# Designing a minibinder for a Lactococcus IrrE N-terminal-like domain-containing protein

Our target was an IrrE N-terminal-like domain-containing protein from Lactococcus.

Target sequence: MLSKIKRLIKEIGIEIQYMDFSGNGYFGIENNTAIIFINESLDEIETSLTLLHETAHFLNGDCKKYITNHFQNDNLEFEANKYMISKVMRMLDEKYDFTPDTNYQQIIDSLNLPYHLDGVIVDEFNDIISDKFGMTPYQ

Starting binder: MSEEEMAKEARELRKKKEAVKARIERLLKLLEEAKGDKEKEKKYRAEIAEAVGELAEINYKMMIILADALD

The predicted pose of the binder on its target:
């Protein structure tokens, strides 16, 4: 498990460095390189979960950088967020095969995804369900 | 999916991500050059929004691969 996770993180372009410090881990950028710092005292399970947690923070911040820095003064910031959420929800449907009873917010939370545009998420879920089943879920 | 298949997909996603980021940066330059031309501004902003959506899709595919590695 741990060796597979470390390999995959490196394949996506993130370096891992073990250190002795207070806390489980954090991420940073050094010389344009994304680095996850992991406390060397963690066991294998704690290391694996911490690596996933820090990777999620980095990848989520990567997308927000372009929206926040380049759209902040424009009417398009909301539309960019909406388009991003639509892509993510469609991908999650491909993975989890949404039904009208799917708790998609639990899936989003378990993947540590930072989406808080609840109205847009609900609208996209309803669109997906309508496309697949021709109906709107009761929630 | 096997570990080797996961690693191959992660490498391909990284390459696609680098290409999408380069496209976003190019579009941002075109948008700046189009300052004052509202039709070009609207066009480039729409293309940037689409590219950011593609970037988000790539990043979530990476996270799904990592989450599946726990299982």
């Amino acid at each position: 498990m741990l060796s597979k996770i470390k390999r995959l993180i490196k394949e996506i372009g993130i370096e891992i460095q073990y250190m002795d410090f207070s806390g489980n881990g954090y991420f940073g950028i050094e010389n344009n390189t994304a680095i996850i710092f992991i406390n060397e005292s963690l066991d294998e399970i704690e290391t694996s979960l911490t690596l996933l947690h820090e990777t999620a923070h980095f990848l989520n911040g990567d997308c927000k950088k372009y929206i926040t820095n380049h759209f902040q003064n424009d009417n398009l910031e909301f539309e960019a967020n909406k388009y991003m959420i639509s892509k993510v929800m469609r991908m999650l449907d491909e993975k989890y095969d949404f039904t009208p009873d799917t708790n998609y917010q639990q899936i989003i939370d378990s993947l540590n995804l930072p989406y808080h545009l609840d109205g847009v998420i609900v609208d996209e879920f309803n669109d997906i369900i309508s496309d697949k089943f021709g109906m709107t879920p009761y929630q | 999916m096997s570990e080797e298949e996961m690693a191959k997909e992660a490498r391909e996603l990284r390459k696609k991500k680098e290409a999408v980021k380069a496209r976003i940066e190019r579009l941002l330059k075109l948008l700046e050059e189009a300052k004052g031309d509202k039709e070009k501004e609207k066009k480039y902003r729409a293309e940037i929004a689409e590219a950011v959506g593609e970037l988000a899709e790539i990043n979530y595919k990476m996270m799904i691969i990592l989450a599946d590695a726990l299982d």

Every structure and binding outcome here was predicted by computer rather than measured.

## 1. R14K

We began with R14K, and the prediction was weaker binding than the template, our best design so far and the parent of each mutant. Lysine kept the charge and still rested against target I12 and G13. A few contacts on the binder's second helix disappeared, but nothing local explained the loss.

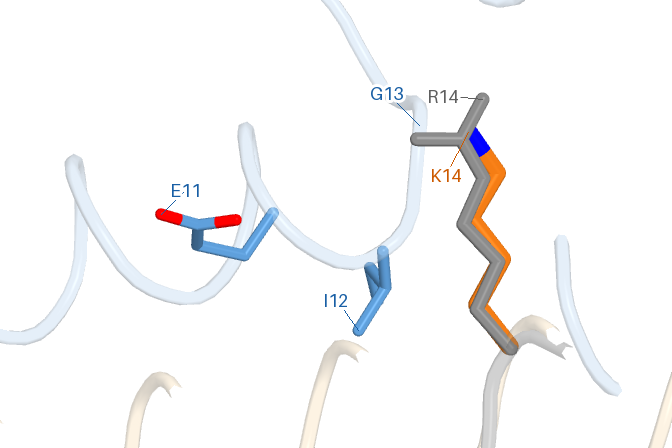
R14K near target E11, I12 and G13, with the old binder overlaid on the new pose, the old side chain gray, the new one orange and target residues blue. Dashes in these pictures mark polar contacts in a single prediction; the discussion ignores those that don't recur across predictions.

## 2. E3D

In this binder, E3D reduced predicted binding. Glutamate had lain against target K4 while forming a salt bridge with target R7. Aspartate, one carbon shorter, paired with K4 instead, suggesting that reaching R7 mattered as well as carrying a negative charge.

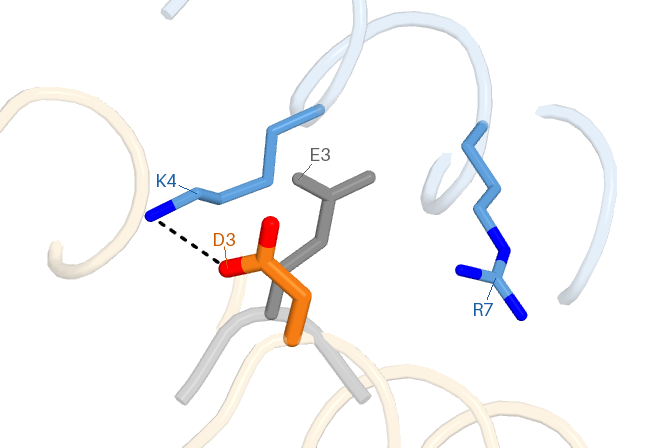
E3D beside target K4 and R7.

## 3. I64L/L70I

The I64L/L70I mutant came out as a comparable predicted binder, so the template stayed. Position 64 kept target K95 but lost M91, while position 70 kept target M1 and L52 but lost I5 and L49. Both side chains remained hydrophobic and the same size, which may have been enough.

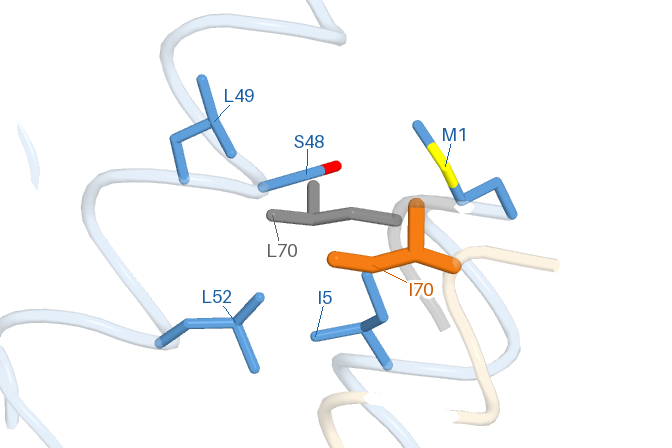
L70I with target M1, I5, L49 and L52.

## 4. E4K/L70A

We set E4K/L70A against the template, and its predicted binding was far inferior. With no reliable pose, we could only infer why. Lysine put a positive charge where glutamate had paired with target R7, and alanine removed most of a side chain nestled among target M1, I5, L49 and L52.

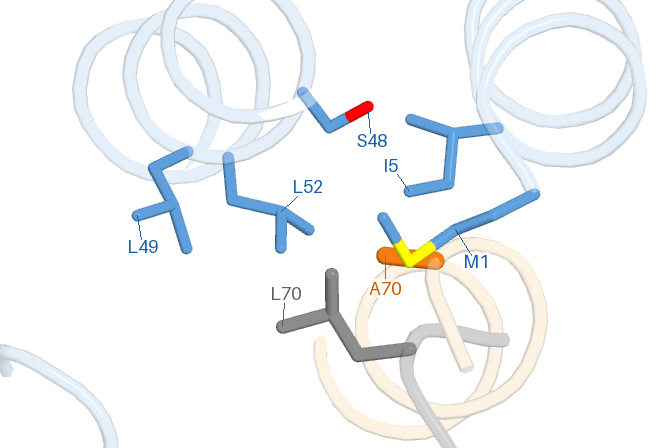
L70A laid onto the earlier pose, near target M1, I5, L49 and L52.

## 5. R45M/M63Y

My read on R45M/M63Y was probably no real difference in predicted affinity, and the template stood. Methionine at 45 gave up a salt bridge to target D74 but still touched L76. Tyrosine at 63 kept target A56 and traded T55 and L59 for L52 and L111, so there seemed to be room for a ring.

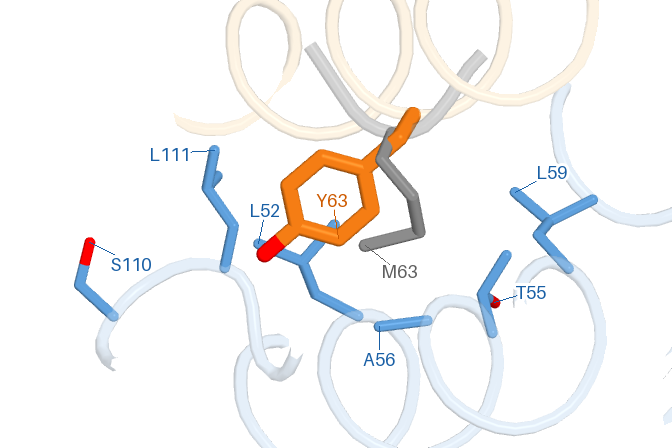
M63Y among target L52, T55, A56, L59 and L111.

## 6. N59M/L66E

Against the template, N59M/L66E lost heavily on predicted affinity, and its placement was uncertain. Methionine could not reproduce asparagine's hydrogen bond to the backbone of target L59. Glutamate brought charge to the largely nonpolar patch of target L8, I9, L52 and T55, where shedding water would be costly. Either could have been responsible.

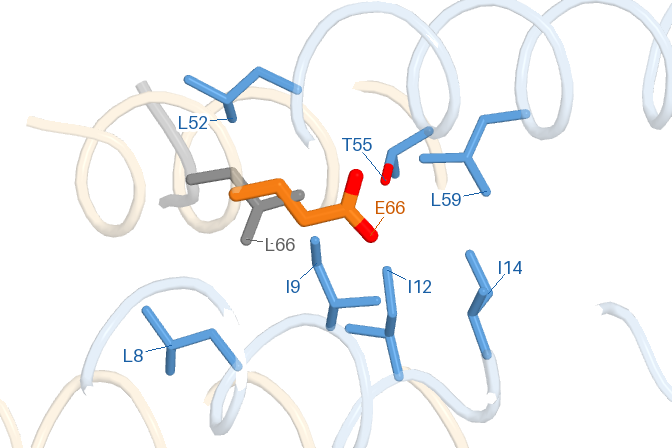
L66E laid onto the earlier pose, near target L8, I9, L52 and T55.

## 7. E3W/K21Y

Next we examined E3W/K21Y, and the computed result was a loss in binding. No trustworthy pose emerged. Aromatic rings had replaced two charged side chains, presumably sacrificing the salt bridges from binder E3 to target R7 and from binder K21 to target D62.

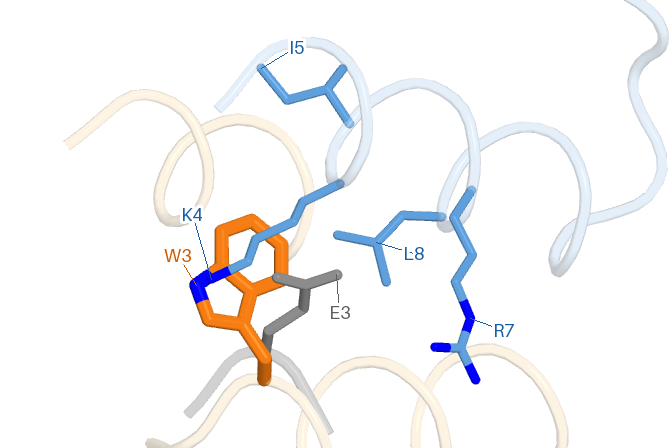
E3W with target K4, I5, R7 and L8.

## 8. K17E/I64V

K17E/I64V lowered the binder's predicted affinity. At 17, a salt bridge with target D62 became two negative charges close together. The smaller valine at 64 kept target K95 and lost M91. Because the I64L mutant had lost that same contact and tied, charge repulsion seemed the likelier cause.

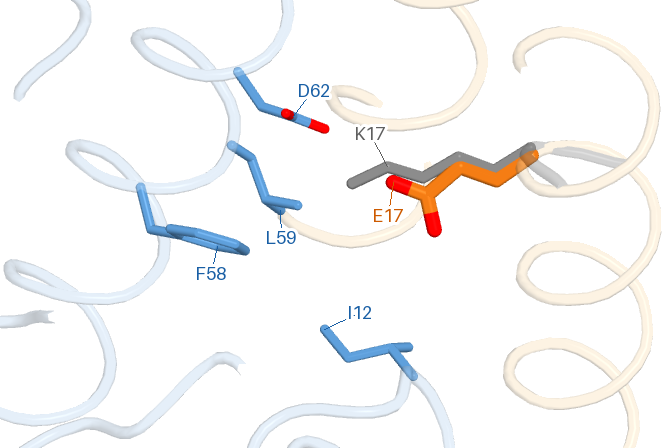
K17E near target F58, L59 and D62.

## 9. I64P

With I64P, we had a far weaker predicted binder and no dependable pose. Isoleucine had leaned on target M91 and K95 from within the second helix. Proline lacks the backbone NH that a helix needs for hydrogen bonding, so it probably distorted the helix itself.

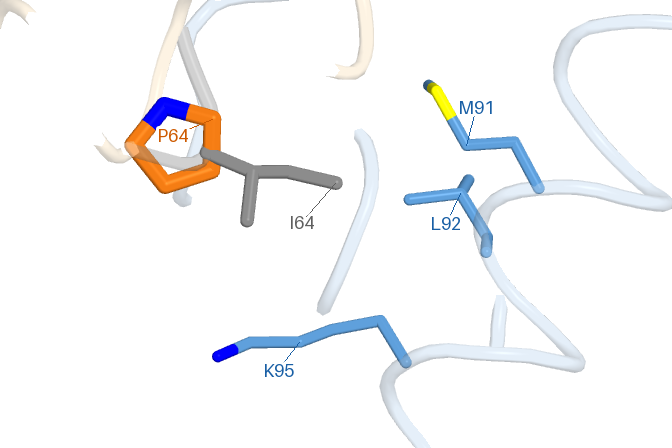
I64P laid onto the earlier pose, near target M91, L92 and K95.

## 10. K17R/E25M

When K17R/E25M was compared with the template, its modelled binding proved inferior. Arginine preserved the salt bridge to target D62. Methionine still touched target Y66 but lost glutamate's hydrogen bond to it. That bond was a plausible culprit, although the two mutations were never separated.

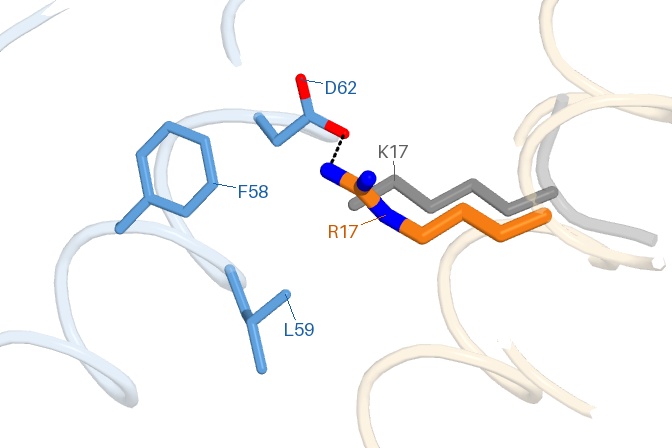
K17R beside target F58, L59 and D62.

## 11. A10K/V52I

I read A10K/V52I as a large loss in predicted affinity. Alanine at 10 had only grazed target L8, E11 and I12, while valine at 52 had sat against target I67. Both replacements added bulk and might have crowded the interface, but without a credible pose we could not assign blame.

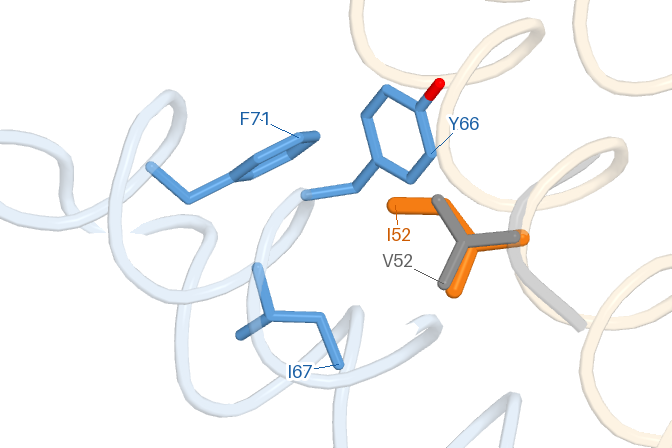
V52I laid onto the earlier pose, near target Y66, I67 and F71.

## 12. A7V/E57Y

A7V/E57Y won on predicted affinity and became the template. Valine kept alanine's contact with target E11 and also reached R7. Glutamate at 57 had hardly met target K87 and M91, whereas tyrosine settled against K87 and V88. Both mutations added nonpolar surface where contact had been sparse, and either may have helped.

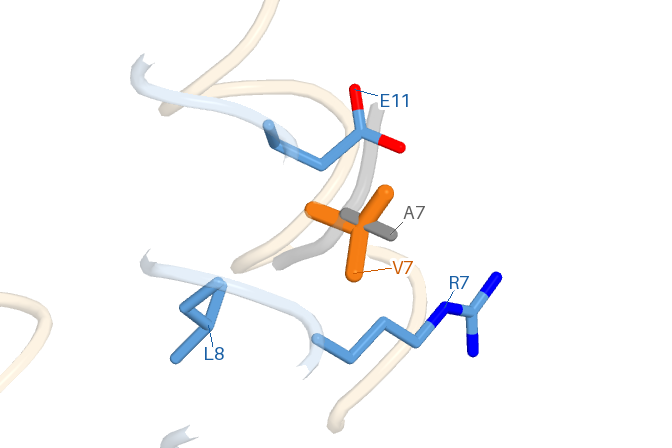
A7V beside target R7, L8 and E11.

## 13. A10W/L66F

For A10W/L66F, the result was a steep drop in predicted binding. Tryptophan went well beyond alanine's light touch, meeting target L8, E11 and I12 and hydrogen bonding to the L8 backbone. Phenylalanine gained target I5 and L51 but lost L8. Meanwhile, binder M6 left target L8 and binder M62 left target I12, so the rings may have displaced useful packing.

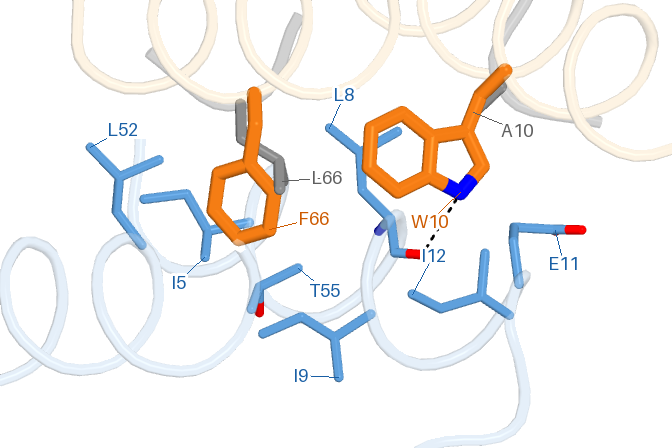
L66F and A10W among target I5, L8, I9, E11, I12, L52 and T55.

## 14. V52I/Y57K

V52I/Y57K boosted predicted binding, and we carried both mutations forward. Position 52 moved from target I67 and A80 to the rings of Y66 and F71, good partners for isoleucine. Position 57 left target K87 and V88 and now only brushed L76.

The second helix seemed to have resettled: binder N59 gained a hydrogen bond to target D62, and binder Y60 met target L76 and E79. Neither mutation could claim sole credit, but tyrosine at 57 was evidently dispensable here, and A10K now looked the likelier problem in mutant 11.

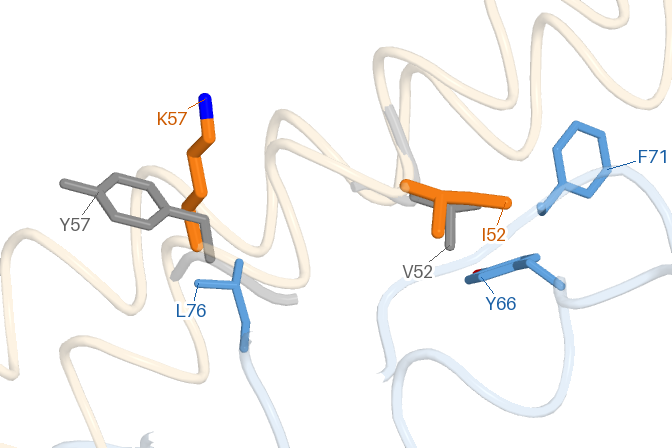
V52I and Y57K near target Y66, F71 and L76, with the old binder overlaid on the new pose.

## 15. M62W/M63D

M62W/M63D gave a much weaker predicted binder that could not be placed reliably. Tryptophan may have been too bulky where methionine had fitted against target I12 and L59. Aspartate put a charge where the other methionine had met target A56, L59, A80 and M84, probably a poor match for that greasy surface.

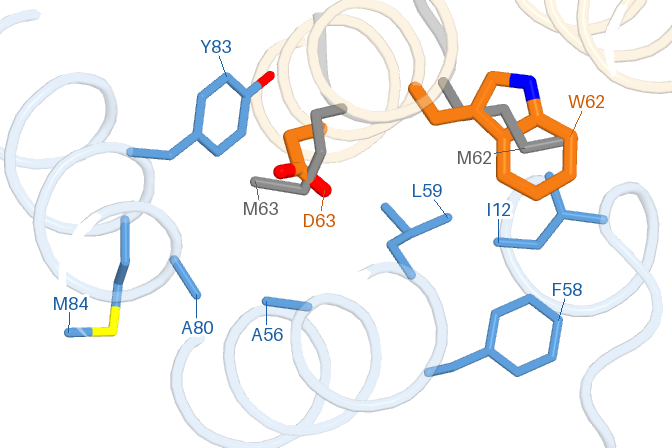
M63D and M62W with target I12, A56, L59, A80 and M84.

## 16. I24V

Set beside the template, I24V was essentially indistinguishable in predicted binding and was not kept. Valine reached target Y66 just as isoleucine had, so the extra carbon apparently mattered little. Binder N59 also lost its hydrogen bond to target D62, at no evident cost.

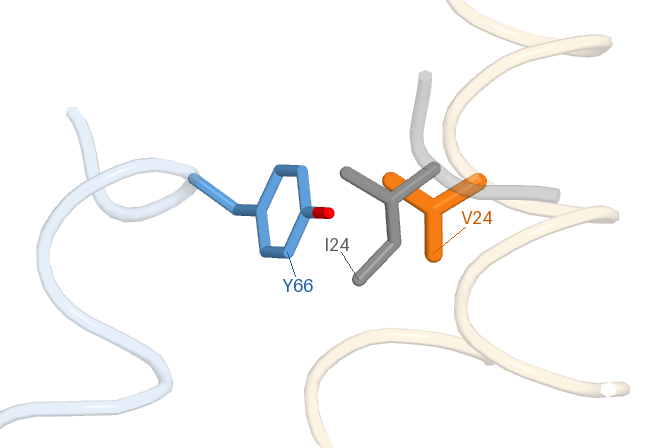
I24V beside target Y66.

## 17. E3T

My reading of E3T was a large fall in expected affinity. Short, neutral threonine kept the contact with target K4 but lost the salt bridge to R7, echoing E3D. Far away, binder Y60 moved from target L76, E79 and A80 to N60 and V88, so a wider shift may have contributed.

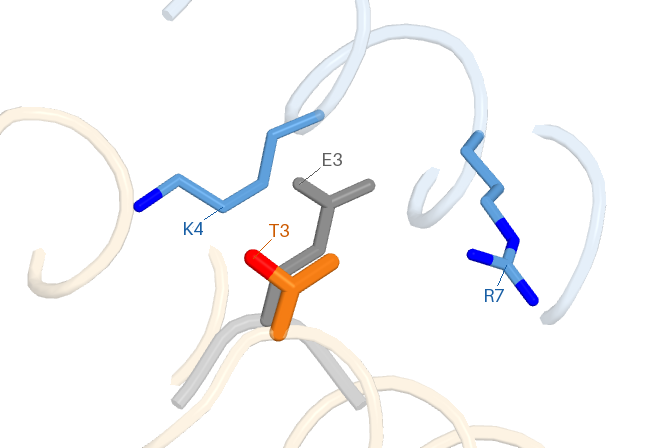
E3T near target K4 and R7, with the old binder overlaid on the new pose.

## 18. L28Q

L28Q beat the template on predicted affinity and replaced it. Leucine had rested on target Y66, while glutamine scarcely reached it, and no new contact accounted for the gain. Perhaps a polar side chain simply suited this edge of the interface better.

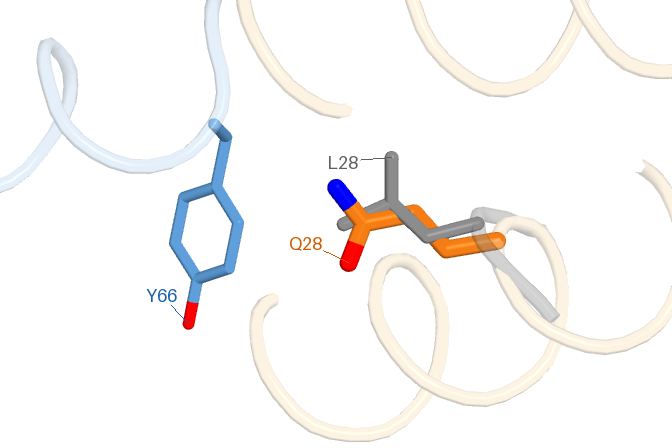
L28Q beside target Y66.

## 19. L55W/L66V

For L55W/L66V, the calculation showed a loss in binding. Tryptophan kept target C63 and Y66 and added a hydrogen bond to the D62 backbone. However, binder K21, E25 and N59 lost their respective polar links to target D62, Y66 and the L59 backbone, possibly through crowding. The shorter valine kept target T55 and gained I9, but let go of I12 and L52.

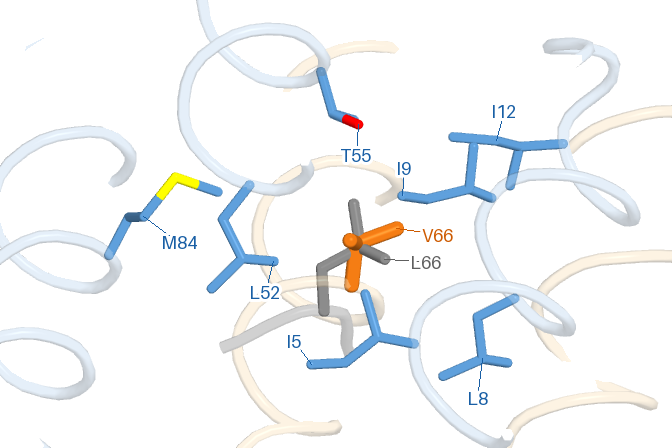
L66V among target I9, I12, L52 and T55.

## What the predictions favored

The best design was mutant 18, which differed from the start by A7V/L28Q/V52I/E57K. It had a confidently modelled interface and far better predicted binding than the starting binder.

Final binder: MSEEEMVKEARELRKKKEAVKARIERLQKLLEEAKGDKEKEKKYRAEIAEAIGELAKINYKMMIILADALD

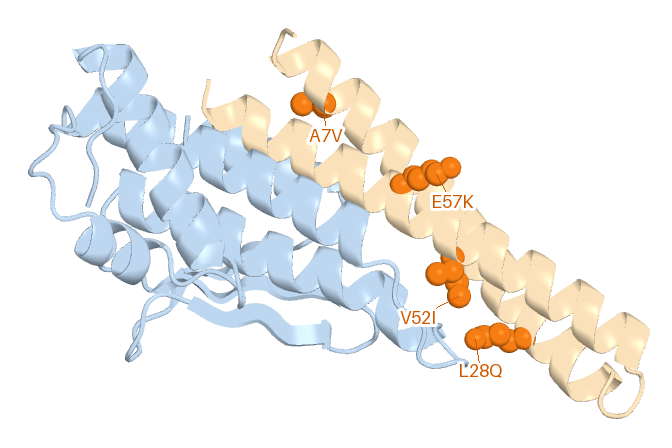
The final complex, with the target pale blue, the binder pale orange and side chains that differ from the start as orange spheres.

On the binder's first helix, the predictions favored complementary charges: acidic E3 and E4 facing target R7, and basic K17 and K21 facing target D62. The clearest case was position 3, where both shorter single replacements for glutamate lost. Arginine was also preferred to lysine at 14, and glutamine to leucine at 28. Binder V7 covered target R7 and E11, while binder E25 hydrogen bonded to target Y66.

On the second helix, they favored medium-sized hydrophobic side chains. Binder I52 and L55 met target Y66, M62 and M63 met target L59, and L66 and L70 met target L52. Among these, binder N59 supplied a hydrogen bond to the target backbone. Similar hydrophobic residues were tolerated at 24, 64 and 70.

The predictions argued against proline in that helix, acidic residues at 17, 63 or 66, alanine at 70, and added bulk at 10, 55, 62 or 66. Apart from the proline, those warnings came from double mutants and remained tentative. Overall, the models favored side chains that fitted the target without dislodging their neighbors' contacts.